An exposed phenylalanine marks the binding site on this target, a bacterial protein with a 2Fe-2S cluster binding domain. Around it lie an acidic stretch, a pair of lysines and a small nonpolar loop. The binder is a 123-residue nanobody. All structures and binding effects here are computed with a model, and none is measured.

Target: MPKLTIYNPRGELEAEGEVESGTNLLQASVKLGAKHGSACGGVCSCSTCHCWVKKGFDSLSEQEDNEADILDRAFDVKPISRLGCQAEISNEDVVYQITEESERTWYDEHPKERHEAEAKGLWPPKK

Starting nanobody: QVQLQESGGGLVQAGGSLRLTCALSERTDNLVAMGWFRQPPGKEREFVASLIWKRGRTHYTDSVKGRFTISRDNAENTLYLQMNSLKTEDTAVYYCAAHFDDPSYDGIKEDYWGQGTQVTVSS

Co-folded model of the target and the binder:
């Protein structure tokens, strides 16, 4: 089974583990417990699951026109950008980084966890 | 060692065209994507366009769609940005960037960047 490694927006390791081929990055992030948000729930109607693929980019499923159209509207787009809900893991290891917008979206969707992080001074990040 | 060199910038009147070139000093099988960014005066660097190297898929920021075309010459390790119908708001330093898969990854790798080429669009 391929290994998935997930970094948060600050470059810190957030989660890692083996995942089944055919799993998309957003689904895998939920299984591994990463803070990878998606306002649309992974149906390719928003750009908030935007992530940067650091290793294994060419091994992920091909980007289709609908993903490309929505991705062009994402914040902080890079040449290695994908929408996590559309990028499916095949047979190679993958490393990706969650964007700041996606992490913020995750906390917006998880207000209990956001409150706990704020009380500890861990959220929002300074800058 | 990988180096990127931009060229083709200059002064042009609004409505005119320029073609930017980015020469990549070496290519390995692990080149994933290349792109163009720009830094307007007094503003942060912003995304312009990208190209996924193997599959050729392109992306553009909304403000340049239909006016700019990113392309490559695979044999020459060269990335291009054809800029048509230029506007004064296109004035910026344009940077080329490249991303490679790094099998010795020990953290978050930064992209490789060129030195930049100035584009000035006069009214």

Numbering runs sequentially along each chain and follows no antibody scheme. The starting design is the current lead until a variant improves on it.

Trial 1 makes R57→T in CDR2. The arginine forms a salt bridge with target D65, hydrogen-bonds to the Q63 backbone and lies against Q63 and A68. The variant is predicted to fall far short of the current lead. No reliable binding pose emerges, probably because threonine has neither the reach nor the charge to engage D65.

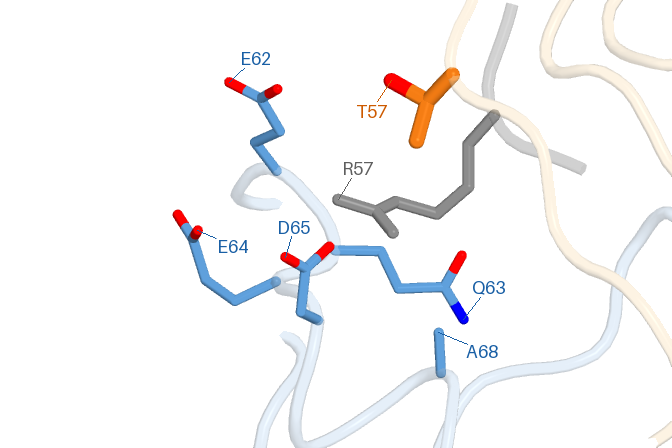
R57→T beside target Q63, D65 and A68, with the old side chain gray, the new one orange and target residues blue. In every panel, a dashed line is a polar contact in that particular model; only those that persist from model to model count as bonds in the text.

Trial 2 makes R55→K in CDR2, where the arginine pairs with target E62. Calculations indicate little effect on complex formation, and the edit is not kept. Lysine only grazes E62, which suggests that this salt bridge is dispensable, at least while the positive charge stays.

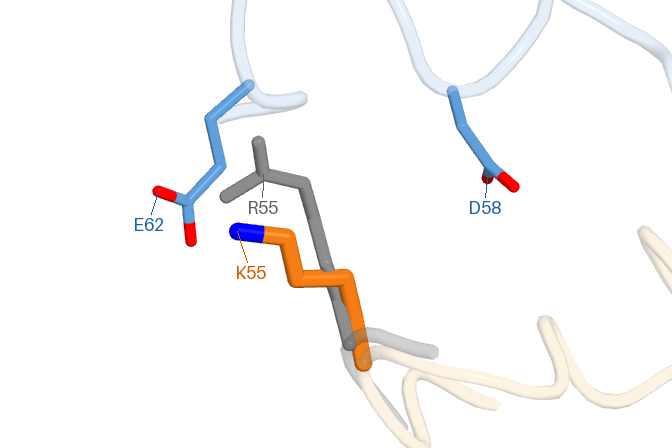
R55→K beside target D58 and E62.

Trial 3 combines R57→W + D101→N + G107→A. Binder R57 holds target Q63, D65 and A68. In CDR3, D101 meets target K55 and the G56 backbone, and G107 brushes target Y7. According to the model, binding likely weakens greatly. The complex is too uncertain to read; losing the arginine could be enough, but the edits are not separated.

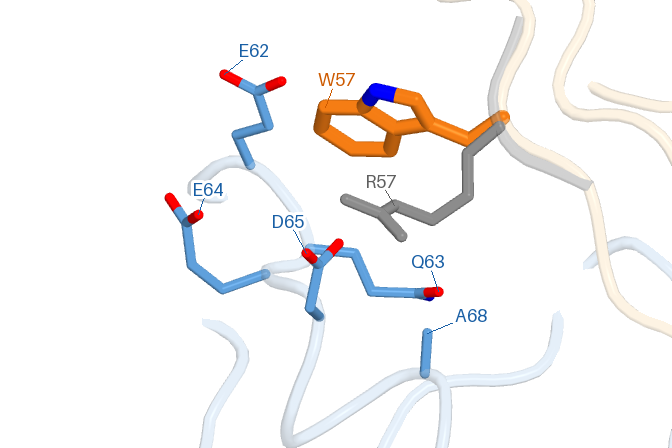
R57→W near target Q63, D65 and A68, with the variant overlaid on the earlier pose.

Trial 4 combines R57→Y + H99→R + I108→F. Besides the arginine, it replaces two CDR3 residues: H99, which touches target K54 and I80, and I108, which touches target Y7, G11, K54 and Q97. Predicted binding is far below that of the current lead. There is no dependable pose, and again no single edit can be blamed.

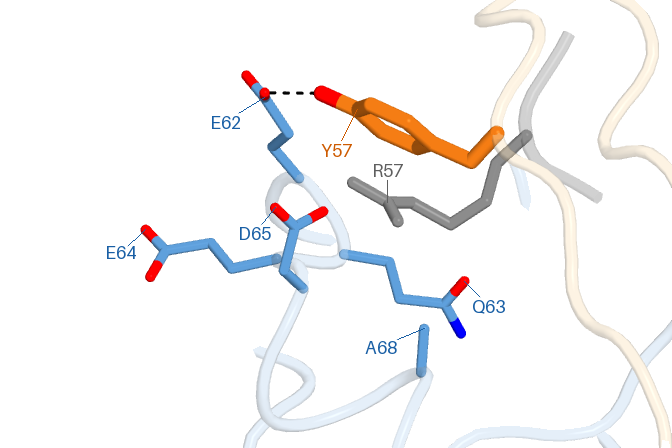
R57→Y beside target Q63, D65 and A68.

Trial 5 makes R57→E alone, reversing the charge that faces target D65. The calculations strongly disfavor this complex and cannot place the binder with confidence. Glutamate is probably repelled by the acidic stretch, although the threonine result suggests that losing the arginine is damaging enough.

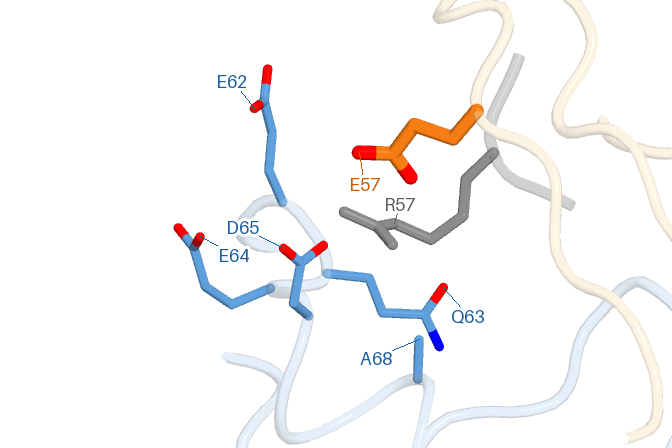
R57→E beside target E62, Q63, E64 and D65.

Trial 6 makes H59→R in CDR2. The histidine hydrogen-bonds to target Q63 and D72 and rests on A68. The model suggests diminished binding. Arginine bonds to the target K78 backbone instead, and binder K54, R57 and K65 each lose packing. Added positive charge apparently cannot replace the fit of the compact histidine.

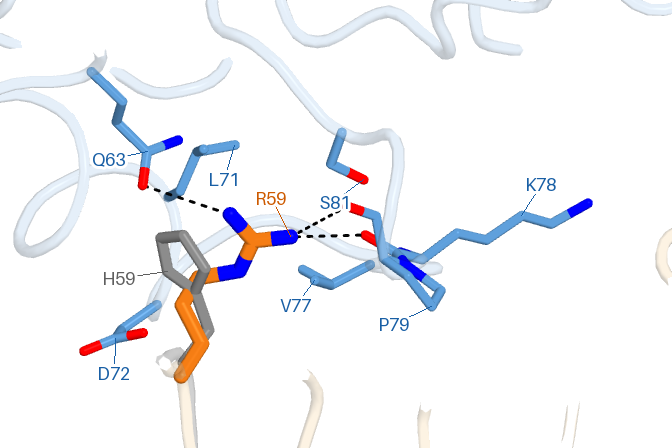
H59→R among target Q63, D72 and K78.

Trial 7 makes H99→Y in CDR3. This histidine bonds to the target K54 backbone and lies against K54 and I80. The variant is predicted to outperform the current lead and replaces it. Tyrosine sits on target P79 and I80, and the backbone of binder Y60 gains a bond to target D72, while CDR3 lets go of target V95 and Q97. Covering the nonpolar loop with a larger ring may outweigh the losses.

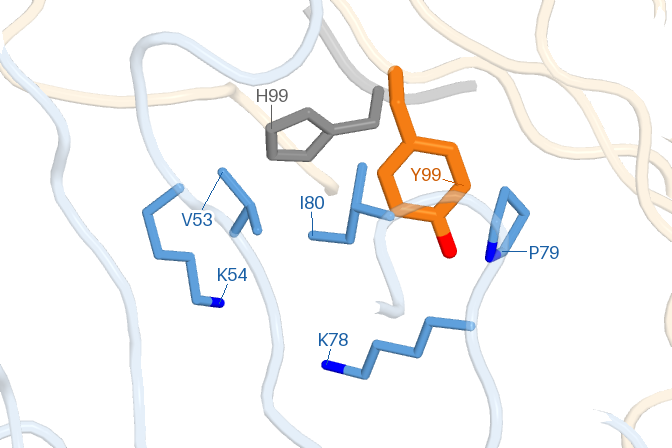
H99→Y near target K54, P79 and I80.

Trial 8 makes G107→A, at a glycine that now skims target K54 and K55. The edit computes as roughly neutral and is dropped. Alanine finds no lasting partner. Elsewhere, gains such as a salt bridge from binder D111 to target K78 may offset losses at target L71 and D72.

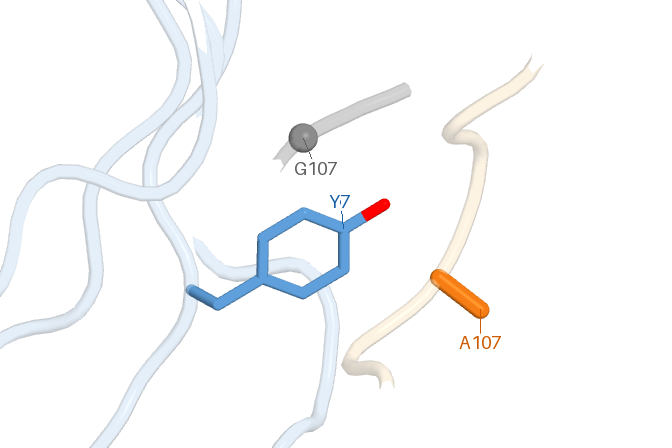
G107→A near target Y7, with the old binder overlaid on the new pose.

Trial 9 makes S104→D, at a CDR3 serine with no stable target contact. By the model's account, binding is likely unchanged, and the current lead stays. Aspartate is equally unengaged, which probably explains why its charge matters little.

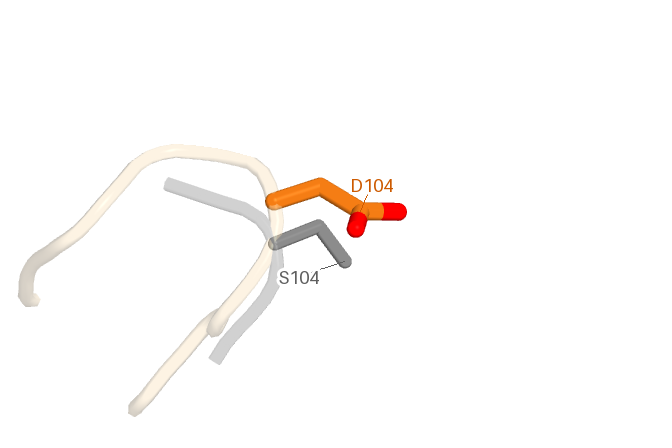
S104→D, with no target residue close enough to draw.

Trial 10 makes Y105→T in CDR3. The tyrosine touches target K54 and V95 in the starting design but has no steady partner in the current lead. Predicted binding improves, and the edit is carried forward. The T105 backbone hydrogen-bonds to target K55, while binder D101 gains contact with target K55 and the F57 backbone. A smaller side chain may let the loop settle closer.

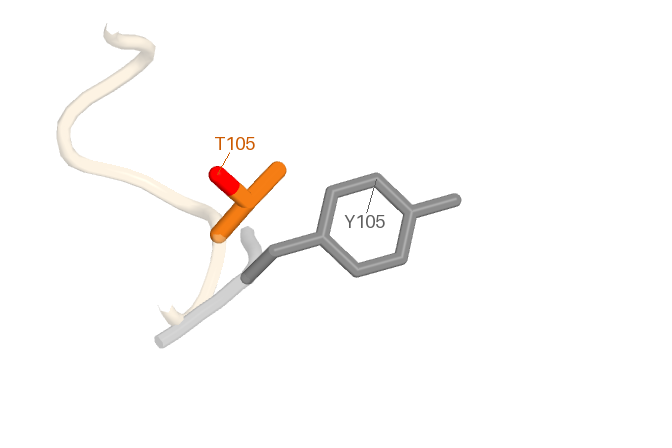
Y105→T, with no target residue within drawing range.

Trial 11 combines G35→L + R55→A + R57→Y. G35 in CDR1 lightly touches target P79, R55 lies on target E62, and R57 holds target Q63, D65 and A68. Calculations indicate that complex formation is heavily disfavored, with no trustworthy pose. This matches every other replacement of R57, though the companion edits may contribute.

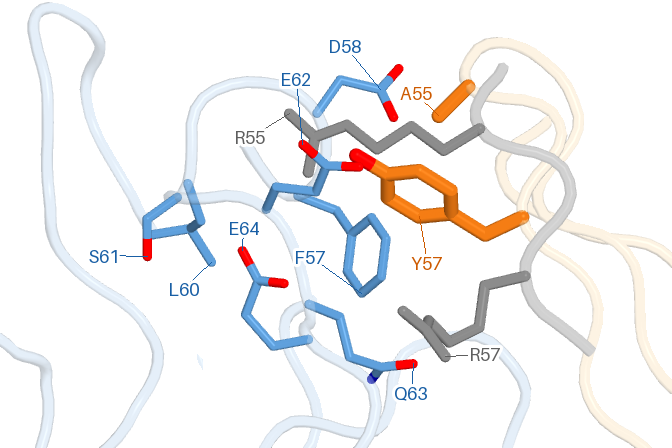
R55→A + R57→Y near target D58, E62 and Q63.

Trial 12 combines V32→N + G35→V + R55→K. V32 in CDR1 rests against target F57 and D58, while the other two positions face target P79 and E62. The model expects much weaker binding and finds no convincing arrangement. Since R55→K alone is neutral in the starting design, suspicion falls on CDR1: asparagine may suit the phenylalanine poorly, or valine may crowd the space that glycine leaves.

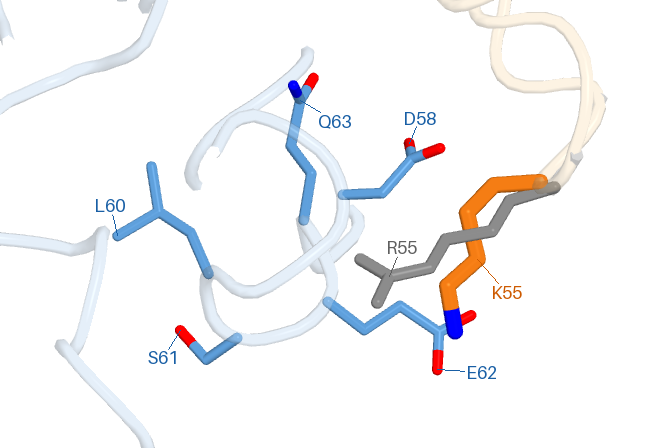
R55→K near target D58, L60 and E62, with the variant overlaid on the earlier pose.

Trial 13 makes G107→E, at the glycine beside target K54 and K55. The variant is predicted to underperform the current lead. Glutamate pairs with neither lysine and only brushes target Y7. These contacts do not explain the decline.

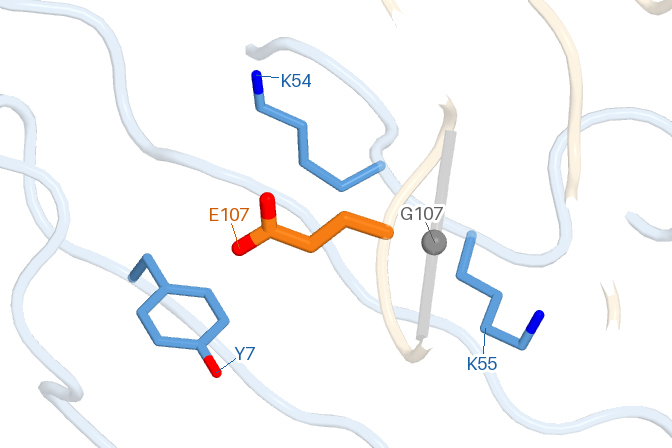
G107→E near target Y7, K54 and K55.

Trial 14 combines I52→A + Y99→H + G107→E. I52 in CDR2 leans on target F57, Y99 covers target P79 and I80, and G107 skims the lysine pair. The calculations favor this complex, which becomes the current lead. A52 still touches F57, H99 recovers its bond to the target K54 backbone, and the E107 backbone bonds to target K55. Binder R55 and R57 gain hydrogen bonds to target D58 and Q63, although a salt bridge from binder E110 to target K78 is among the losses. H99 and E107 each fare worse in earlier single comparisons, so the benefit seems to depend on context. I52→A is not tested alone and cannot take the credit.

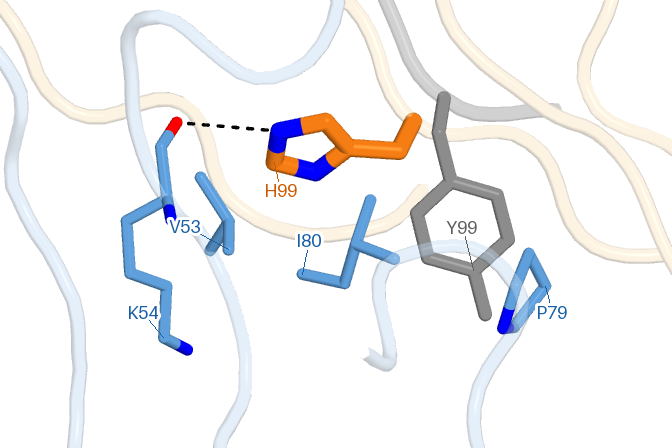
Y99→H near target K54, P79 and I80.

Trial 15 makes A52→G, removing the methyl group that touches target F57. From what the model says, binding likely drops sharply. The pose shifts, glycine scarcely reaches target F57 and D58, and binder R55 loses its bonds to the target D58 and L60 backbones. The methyl probably supplies both a nonpolar contact and some stiffness to CDR2.

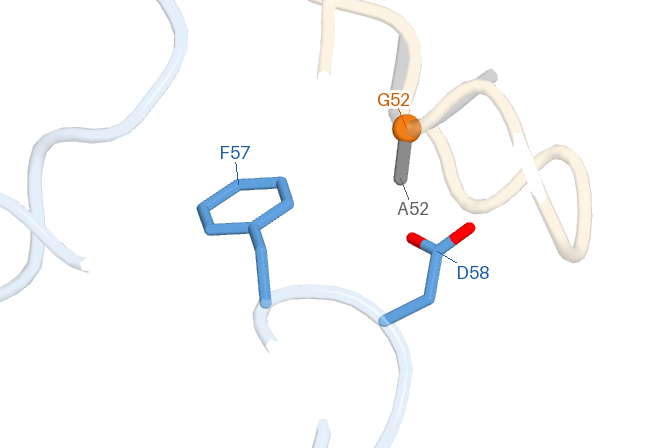
A52→G near target F57 and D58, with the old binder overlaid on the new pose.

The best design overall comes from trial 14. It differs from the start by I52→A + Y105→T + G107→E, has a confidently modelled interface and is predicted to bind far better.

Final nanobody: QVQLQESGGGLVQAGGSLRLTCALSERTDNLVAMGWFRQPPGKEREFVASLAWKRGRTHYTDSVKGRFTISRDNAENTLYLQMNSLKTEDTAVYYCAAHFDDPSTDEIKEDYWGQGTQVTVSS

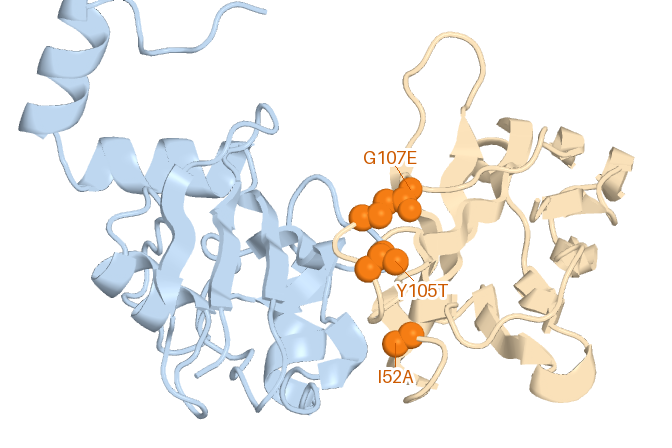
The final complex, with the target pale blue, the binder pale orange and side chains that differ from the start as orange spheres.

The predictions favor a binder that meets the acidic stretch with specific partners: arginine at 57 for target Q63 and D65, and histidine at 59 for target Q63 and D72. Target F57 is met by nonpolar side chains, valine at 32 and at least a methyl at 52. Binder A33, F37, F47 and S50 cover target V77 and P79, though none is tested by an edit. In CDR3, the predictions favor threonine over tyrosine at 105 and a loop whose backbone can bond to target K55. The choices at 99 and 107 depend on the accompanying residues, while lysine at 55 and aspartate at 104 are tolerated. The changes to avoid, on this computed evidence, are replacing R57, putting arginine at 59 or glycine at 52, introducing glutamate at 107 on its own and, less certainly, combining polarity at 32 with bulk at 35.